# Fitting a minibinder to a bacterial methyltransferase

A phenylalanine on a strand near the end of the target chain offers a binder a flat, oily ring, with a charged arginine close by. It belongs to a class I SAM-dependent methyltransferase from Bacillales, paired here with an 85-residue helical minibinder. Every effect on binding described here, like every structure, was computed rather than measured.

Target sequence: MSNLNKDTFFKIFGSGVFNGEVPFYTTPDDVKALIALSRTFYPKTVIEIGIQRGGTAKCILDNSPWIEKYIGIDVIPSFTTTLSIQRGEVPQIAGEYVKDDPRVELIVKHNGSRDLEPSDLPEADFIFIDGDHSKKGVFLDTLLARKVIRKGGIICWHDYGNHLVPGVTEVIDTFNRNEGDHICFVEGTMICFQFCREGR

Starting binder: MSEEEREELRKEAKNAFAVLLQILRNYPRLPPRAAPRFLDVVPRYLGYLDADSSEAEEVLELLRKRVSSKSLRKALERVERFRRR

Backbone model:
Amino acid sequence: MSNLNKDTFFKIFGSGVFNGEVPFYTTPDDVKALIALSRTFYPKTVIEIGIQRGGTAKCILDNSPWIEKYIGIDVIPSFTTTLSIQRGEVPQIAGEYVKDDPRVELIVKHNGSRDLEPSDLPEADFIFIDGDHSKKGVFLDTLLARKVIRKGGIICWHDYGNHLVPGVTEVIDTFNRNEGDHICFVEGTMICFQFCREGR
Amino acid sequence: MSEEEREELRKEAKNAFAVLLQILRNYPRLPPRAAPRFLDVVPRYLGYLDADSSEAEEVLELLRKRVSSKSLRKALERVERFRRR
Repeated sequence: MSNLNKDTFFKIFGSGVFNGEVPFYTTPDDVKALIALSRTFYPKTVIEIGIQRGGTAKCILDNSPWIEKYIGIDVIPSFTTTLSIQRGEVPQIAGEYVKDDPRVELIVKHNGSRDLEPSDLPEADFIFIDGDHSKKGVFLDTLLARKVIRKGGIICWHDYGNHLVPGVTEVIDTFNRNEGDHICFVEGTMICFQFCREGR
Repeated sequence: MSEEEREELRKEAKNAFAVLLQILRNYPRLPPRAAPRFLDVVPRYLGYLDADSSEAEEVLELLRKRVSSKSLRKALERVERFRRR
């Protein structure tokens, strides 16, 4: 497991300084980390699993003119979350803050990403996993992402090290025990990321 | 600098080079902004790695293969001289 403190991360990938409001469910440094990766690798197609109202998406899109397609995935408003602590994270209007951005496509399903197959999604350069934080949710979203990500693409996870949703940390640590996964934690944030070697 | 600080820098250097190595293995052609940043980061940490570090040698070898501009080659030569100190 290759941990970077956030200062080293920002030296490698550049500053993620951004215009915009910090989304309610995240921190400035979490958003800066995502933007720094975007500014380094210029993803054209981005997928966010768990787009919520689109706060994070708006920050990324407003600071990433190279993005051509941004797909946001979420559940319907009446969805009952696996974890009760996430009940407040179900959006009334998925992608509300970004629905007028012509690059955005919103996919709202009864069970969100659980209702999608890899063939329902385009190949992506960058995938941000921030949906169901149960062990099963993170695991299945990771498997979906790995079947959709292009060779050399980037997968990111939110809420690593968050004691309120320990399933995220447990699943990521399990993937890291496999030497081929090499997921990097950005210490001082809740962001992990991985470069995908072979379209895994 | 204390021994604790020195050990933390050794650990950070190993982690930084592990990440750089993953990037270099996955991206045969670096994005234009990445190569200058890597050449700025490497000297910061190179002195904290063992002289025979295989990760350091591979990072430098892969950067050598990726760096095609004259200015970036000069920067890489400076980094390689820094390693010998």

The binder's first helix lay against target Leu4, Phe13, Phe41 and that strand residue, Phe195. Its second helix ran past target Thr8, Lys11 and Ile12. A script chose the mutations, always applying them to the best design so far.

## 1. Ala18Lys

Binder Ala18, in the first helix, only grazed target Ser2. Predicted binding improved with lysine, and the mutation was kept. The new side chain also just brushed Ser2, so the contacts did not explain the gain.

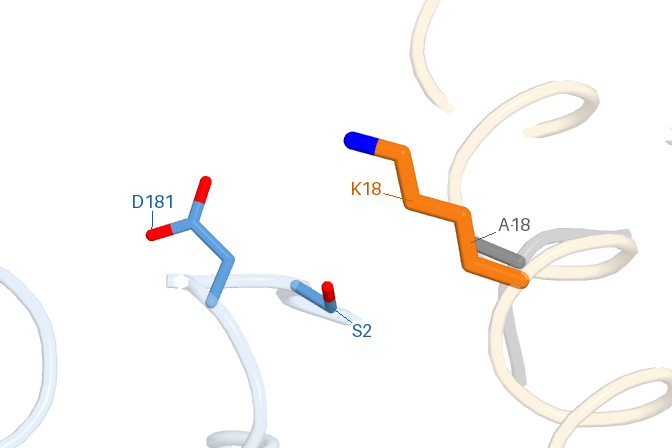
Ala18Lys near target Ser2 and Asp181, with the old side chain gray, the new one orange and target residues blue. Only one of the repeated predictions is pictured each time, with dashes for its possible hydrogen bonds; the text follows the consensus of the predictions, so the two can differ.

## 2. Glu12Arg + Arg25Leu + Arg33Lys

Binder Glu12 hydrogen-bonded to target Asn5 and Thr8, Arg25 sat near target Arg197, and Arg33 skimmed target Tyr42. The modelled interface deteriorated sharply, and the design was dropped. The binder could no longer be placed reliably. Losing the glutamate's hydrogen-bond acceptors is a plausible cause, though that change was never tested alone.

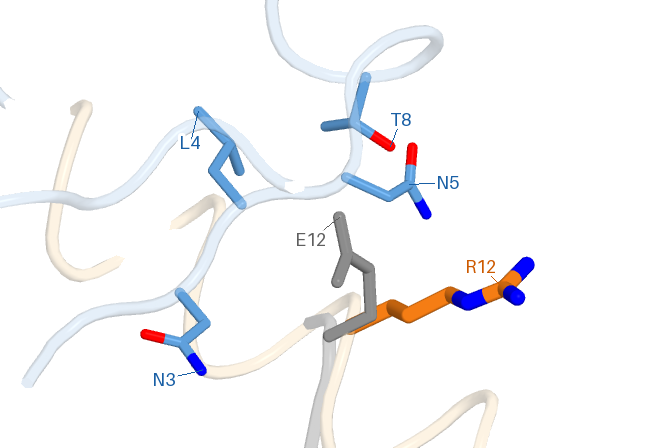
Glu12Arg beside target Asn3, Leu4, Asn5 and Thr8.

## 3. Ile23Ala + Arg44Glu + Leu49Val

Binder Ile23 nestled against target Phe13, Phe41 and Phe195. In the second helix, Arg44 lay against the similarly charged target Lys11, while loop residue Leu49 had no lasting contact. Together the mutations were predicted to be helpful, and all were carried forward.

Ala23 still reached Phe41 and Phe195, Glu44 formed a salt bridge with Lys11, and binder Lys18 gained one with target Asp181. Turning repulsion into attraction probably contributed, but the credit cannot be divided.

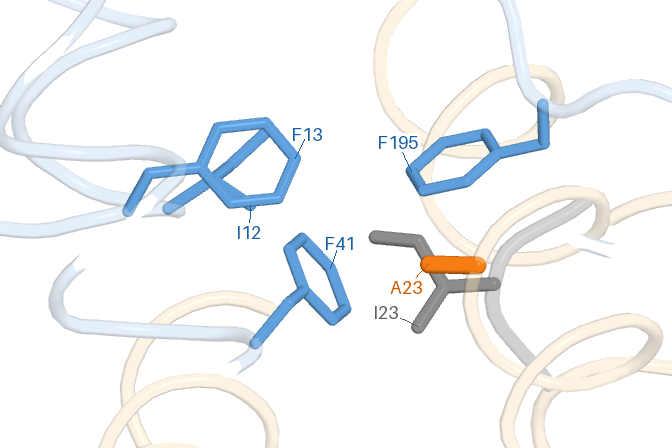
Ile23Ala among target Ile12, Phe13, Phe41 and Phe195.

## 4. Val19Ala + Asn26Pro + Arg37Gln

Binder Val19 touched target Leu4, Phe13 and Cys184, and Asn26 met target Gly152 and Phe195. Arg37 stretched along target Lys11 to Gly14 and hydrogen-bonded to Thr40. Predicted binding was greatly reduced, so nothing was kept.

Ala19 reached only Leu4 and Pro26 made merely glancing contacts, although Gln37 preserved the Thr40 bond. Thinner hydrophobic packing and a proline straining the helix may both have hurt.

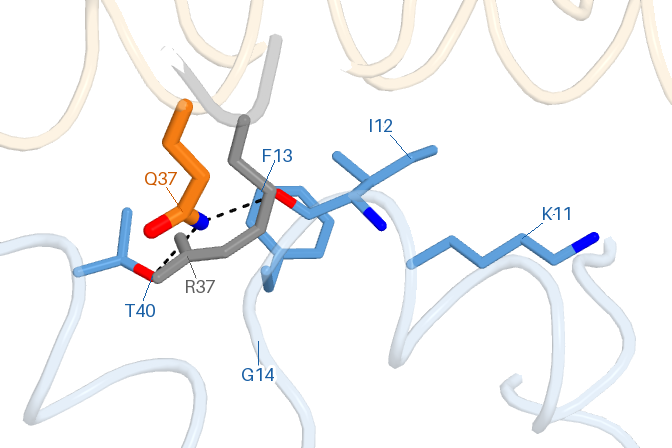
Arg37Gln with target Lys11 to Gly14 and Thr40.

## 5. Arg33Tyr

Binder Arg33, in the second helix, hardly reached target Tyr42. Tyrosine was predicted to be harmless but no advance, and was not adopted. Its ring made equally faint contact, suggesting a position on the fringe of the interface.

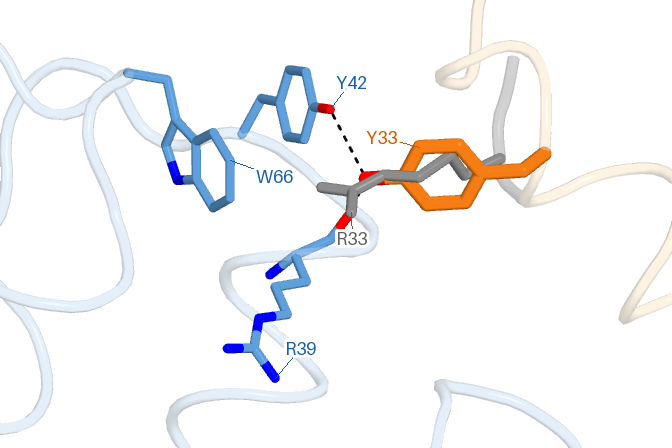
Arg33Tyr near target Arg39, Tyr42 and Trp66.

## 6. Gln22Glu

Binder Gln22, in the first helix, rested on target Phe195. Predicted binding was essentially unchanged, and glutamine stayed. Glu22 held the same contact and added a salt bridge to target Arg197. The cost of drawing both charges away from water may have cancelled their attraction.

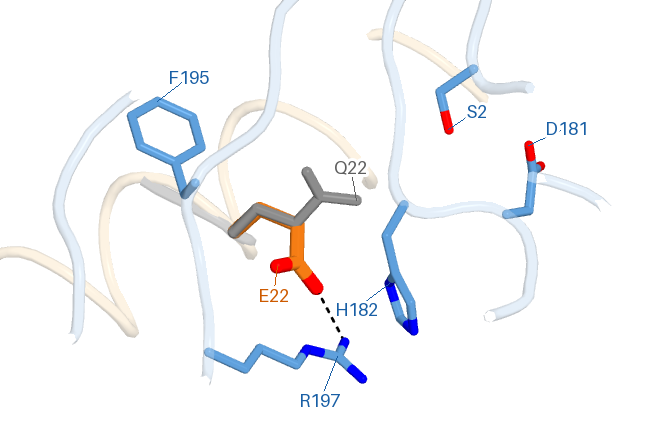
Gln22Glu beside target His182, Phe195 and Arg197.

## 7. Leu30Phe

Binder Leu30, in the loop between the first two helices, had no regular partner on the target. The mutation reduced predicted binding and was discarded. Phe30 reached target Phe41, but binder Arg37 lost its packing against target Ile12. Perhaps the larger ring nudged the binder out of position.

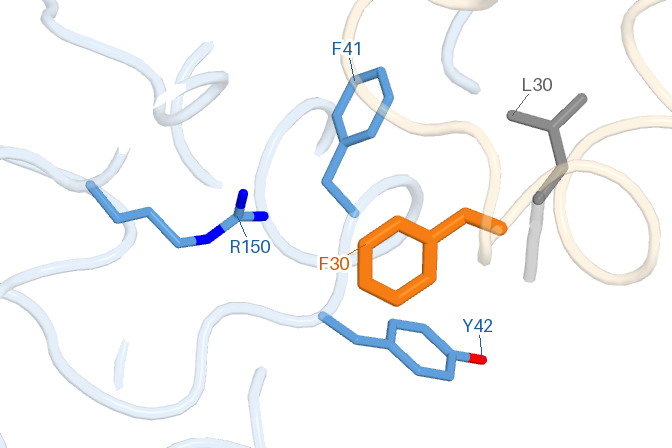
Leu30Phe near target Phe41, Tyr42 and Arg150.

## 8. Ala23Met + Asn26Asp + Arg33Met

Binder Ala23 touched target Phe41 and Phe195, Asn26 lay on target Gly152 and Phe195, and Arg33 grazed target Tyr42. This combination was predicted to be very harmful and was set aside.

Locally it looked attractive: Met23 added target Phe13, Asp26 traded its contacts for a salt bridge with target Arg197, and Met33 settled against Tyr42. However, binder Glu12 and Asn15 lost contacts near the target's N-terminus, hinting that the first helix had shifted.

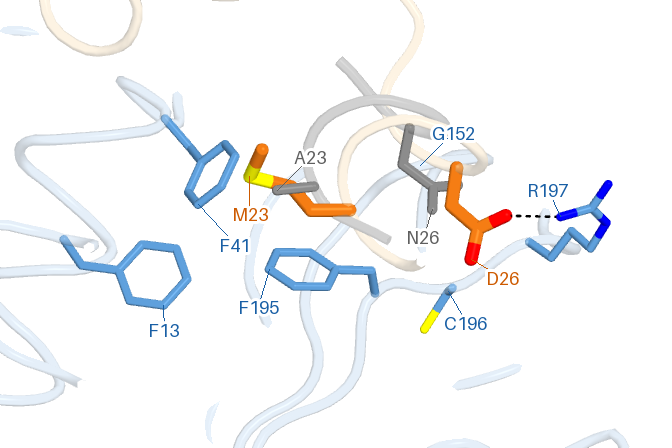
Asn26Asp + Ala23Met with target Phe13, Phe41, Phe195 and Arg197.

## 9. Asn15Ser + Asn26Arg + Glu44Lys

Binder Asn15 touched target Ser2 and hydrogen-bonded to the Asn3 backbone, Asn26 met target Gly152 and Phe195, and Glu44 paired with target Lys11. The modelled interface deteriorated, leaving the best design so far in place.

Ser15 kept the backbone bond, but Arg26 now faced target Arg197 and Lys44 faced Lys11. Repulsion between positive charges is a likely explanation.

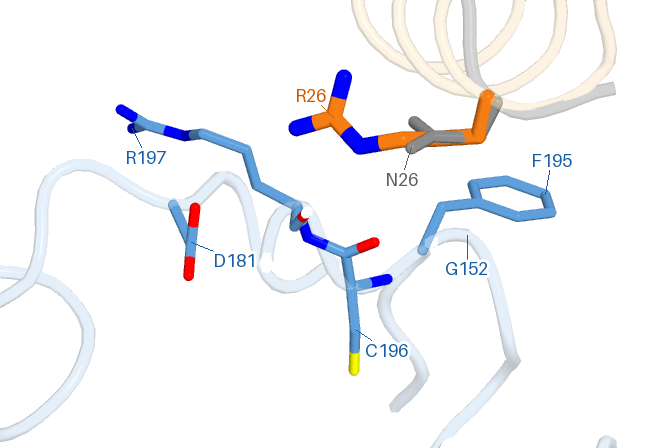
Asn26Arg beside target Gly152, Phe195, Cys196 and Arg197.

## 10. Lys18Trp + Val19Tyr + Gln22Arg

Binder Lys18 formed a salt bridge with target Asp181, Val19 sat among target Leu4, Phe13 and Cys184, and Gln22 leaned on target Phe195. Predicted binding fell steeply, and the design was rejected.

Trp18 exchanged the salt bridge for contact with target His182, Tyr19 reached target Ser2, Phe193 and Phe195 but left Phe13, and Arg22 approached the positive target Arg197. Binder Ala23 and Asn26 both lost Phe195, so the added bulk may have propped the helix away.

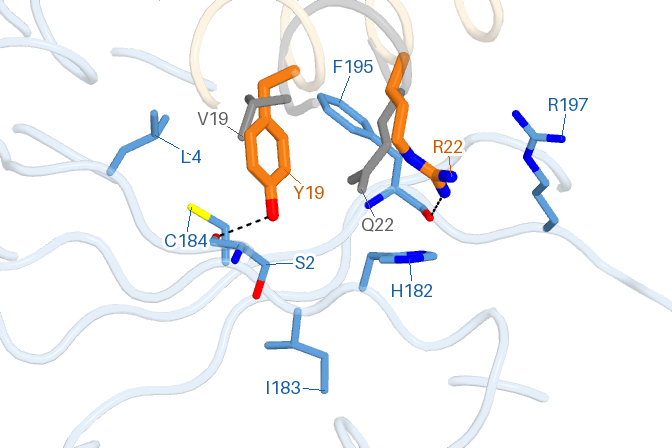
Val19Tyr + Gln22Arg with target Ser2, Leu4, Cys184, Phe195 and Arg197.

## 11. Gln22Leu

Leucine replaced the binder glutamine lying against target Phe195. It was predicted to be harmful and was not retained. Leu22 touched target His182 as well as Phe195, but binder Tyr27 lost its hydrogen bond and packing with target Arg150. Since glutamate was tolerated, this spot may prefer a polar side chain of glutamine's shape.

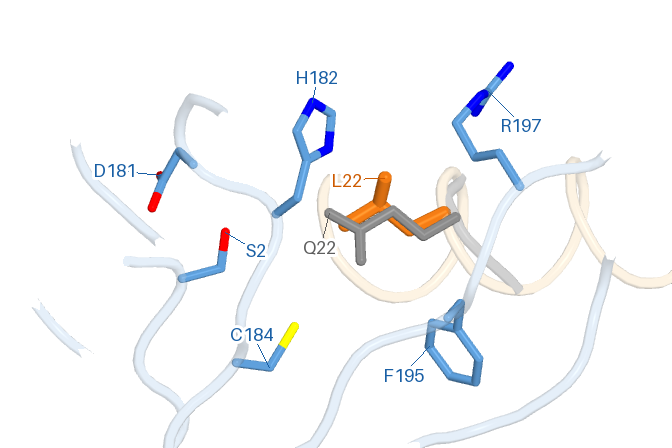
Gln22Leu near target His182, Phe195 and Arg197.

## 12. Arg33Lys

This mutation shortened the positive binder side chain that skimmed target Tyr42. Predicted binding stayed about level, and the best design so far kept its arginine. Lys33 found no lasting partner, again suggesting that this position contributed little.

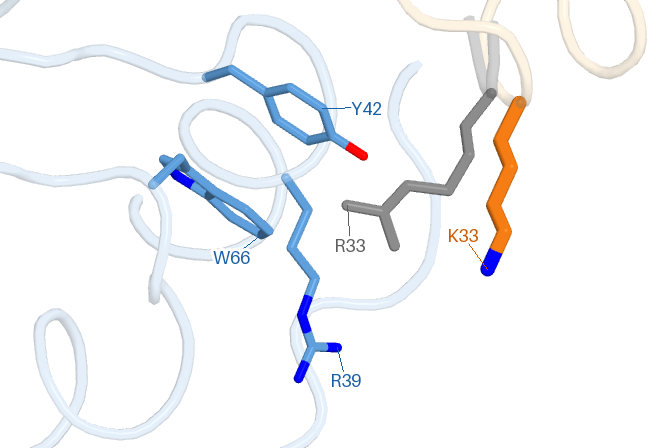
Arg33Lys with target Arg39, Tyr42 and Trp66.

## 13. Arg25Val + Arg33Lys + Tyr45Phe

Binder Arg25 sat near the like charge of target Arg197, Arg33 brushed target Tyr42, and Tyr45, in the second helix, touched and hydrogen-bonded to target Thr8. The modelled interface improved, making this the best design so far.

Phe45 gave up the hydrogen bond but lay against both Thr8 and target Ile12. Val25 and Lys33 made no persistent contacts, and binder Lys18 lost its salt bridge. Because Arg33Lys alone had been neutral, relief of repulsion or better hydrophobic packing seems the likelier source of the gain.

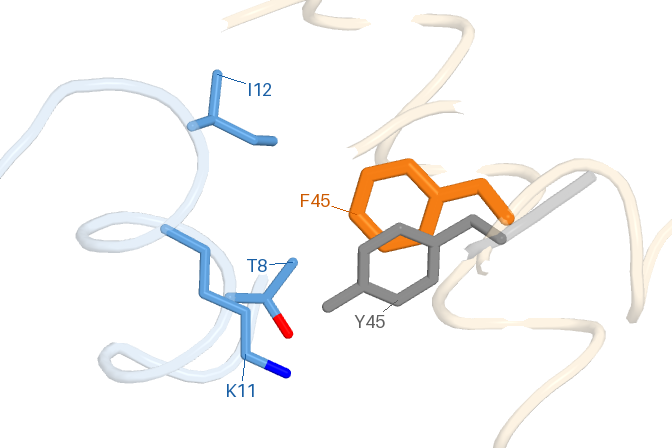
Tyr45Phe beside target Thr8, Lys11 and Ile12.

## 14. Asn15Ala + Gln22Glu + Arg37Asn

Binder Asn15 bonded to the backbone of target Asn3, and Gln22 touched target Phe195. Arg37 hydrogen-bonded to target Thr40 and the backbone of Ile12 and Phe13. With these mutations predicted binding was reduced, and none was kept.

Glu22 again paired with target Arg197, but Ala15 touched only target Leu4, and the short Asn37 scarcely reached the target. Gln22Glu had been harmless earlier, which points to the lost hydrogen bonds.

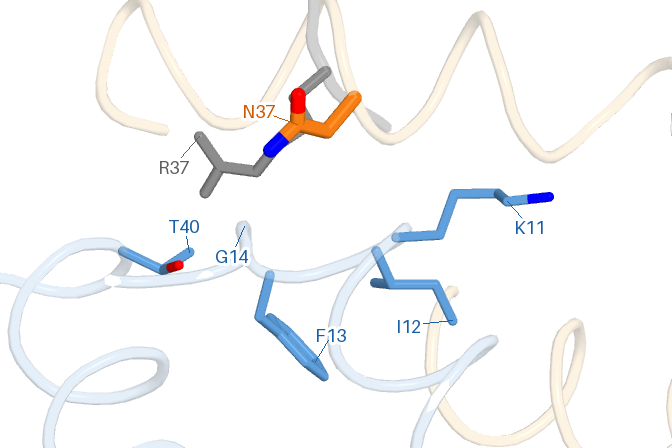
Arg37Asn with target Lys11 to Gly14 and Thr40.

## 15. Tyr27Pro + Phe38Tyr + Phe45Tyr

Binder loop residue Tyr27 lay among target Phe41, Ile154 and Phe195 and hydrogen-bonded to Arg150. Phe38 covered target Ile12, Phe13 and Thr40, and Phe45 met target Thr8 and Ile12. The modelled interface deteriorated badly, and the design was dropped.

Pro27 retained only a trace of contact with Arg150. Tyr38 gained a backbone bond to Ile12 but lost Phe13, while Tyr45 regained its Thr8 bond and lost Ile12. Removing the well-seated Tyr27 ring is the leading suspect, though it was not isolated.

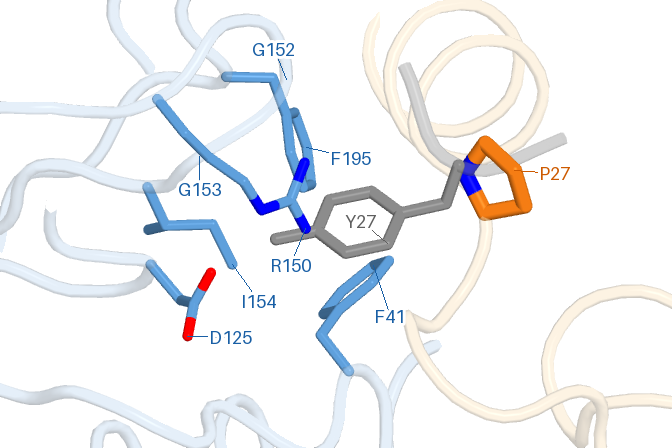
Tyr27Pro among target Phe41, Arg150, Ile154 and Phe195.

## What this target wants from a binder

Design 13 was the best overall, with predicted binding greatly improved over the start. It carried Ala18Lys + Ile23Ala + Arg25Val + Arg33Lys + Arg44Glu + Tyr45Phe + Leu49Val.

Final binder: MSEEEREELRKEAKNAFKVLLQALVNYPRLPPKAAPRFLDVVPEFLGYVDADSSEAEEVLELLRKRVSSKSLRKALERVERFRRR

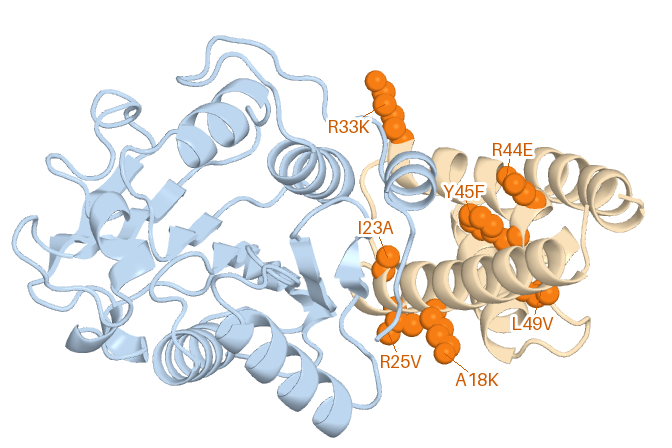
The final complex, with the target pale blue, the binder pale orange and side chains that differ from the start as orange spheres.

The predictions favor a hydrophobic core over target Ile12, Phe13, Phe41 and Phe195, with compact binder residues at Val19 and Ala23 and aromatic rings at Tyr27, Phe38 and Phe45. Around it, they favor hydrogen bonds from binder Glu12, Asn15 and the long Arg37, plus polar Gln22 and Asn26. They also favor Glu44 opposite target Lys11 and an uncharged binder position 25 near target Arg197. Binder Lys18 helped for unclear reasons, while position 33 tolerated arginine, lysine or tyrosine. Many of these preferences rest on grouped mutations and remain inferences.

The predictions argue against positive charges facing target Lys11 or Arg197, prolines at binder positions 26 and 27, leucine at 22, and extra bulk at 19, 23 or 30. Several designs gained contacts at the mutated residue while losing others farther away, so each mutation is best judged across the whole interface.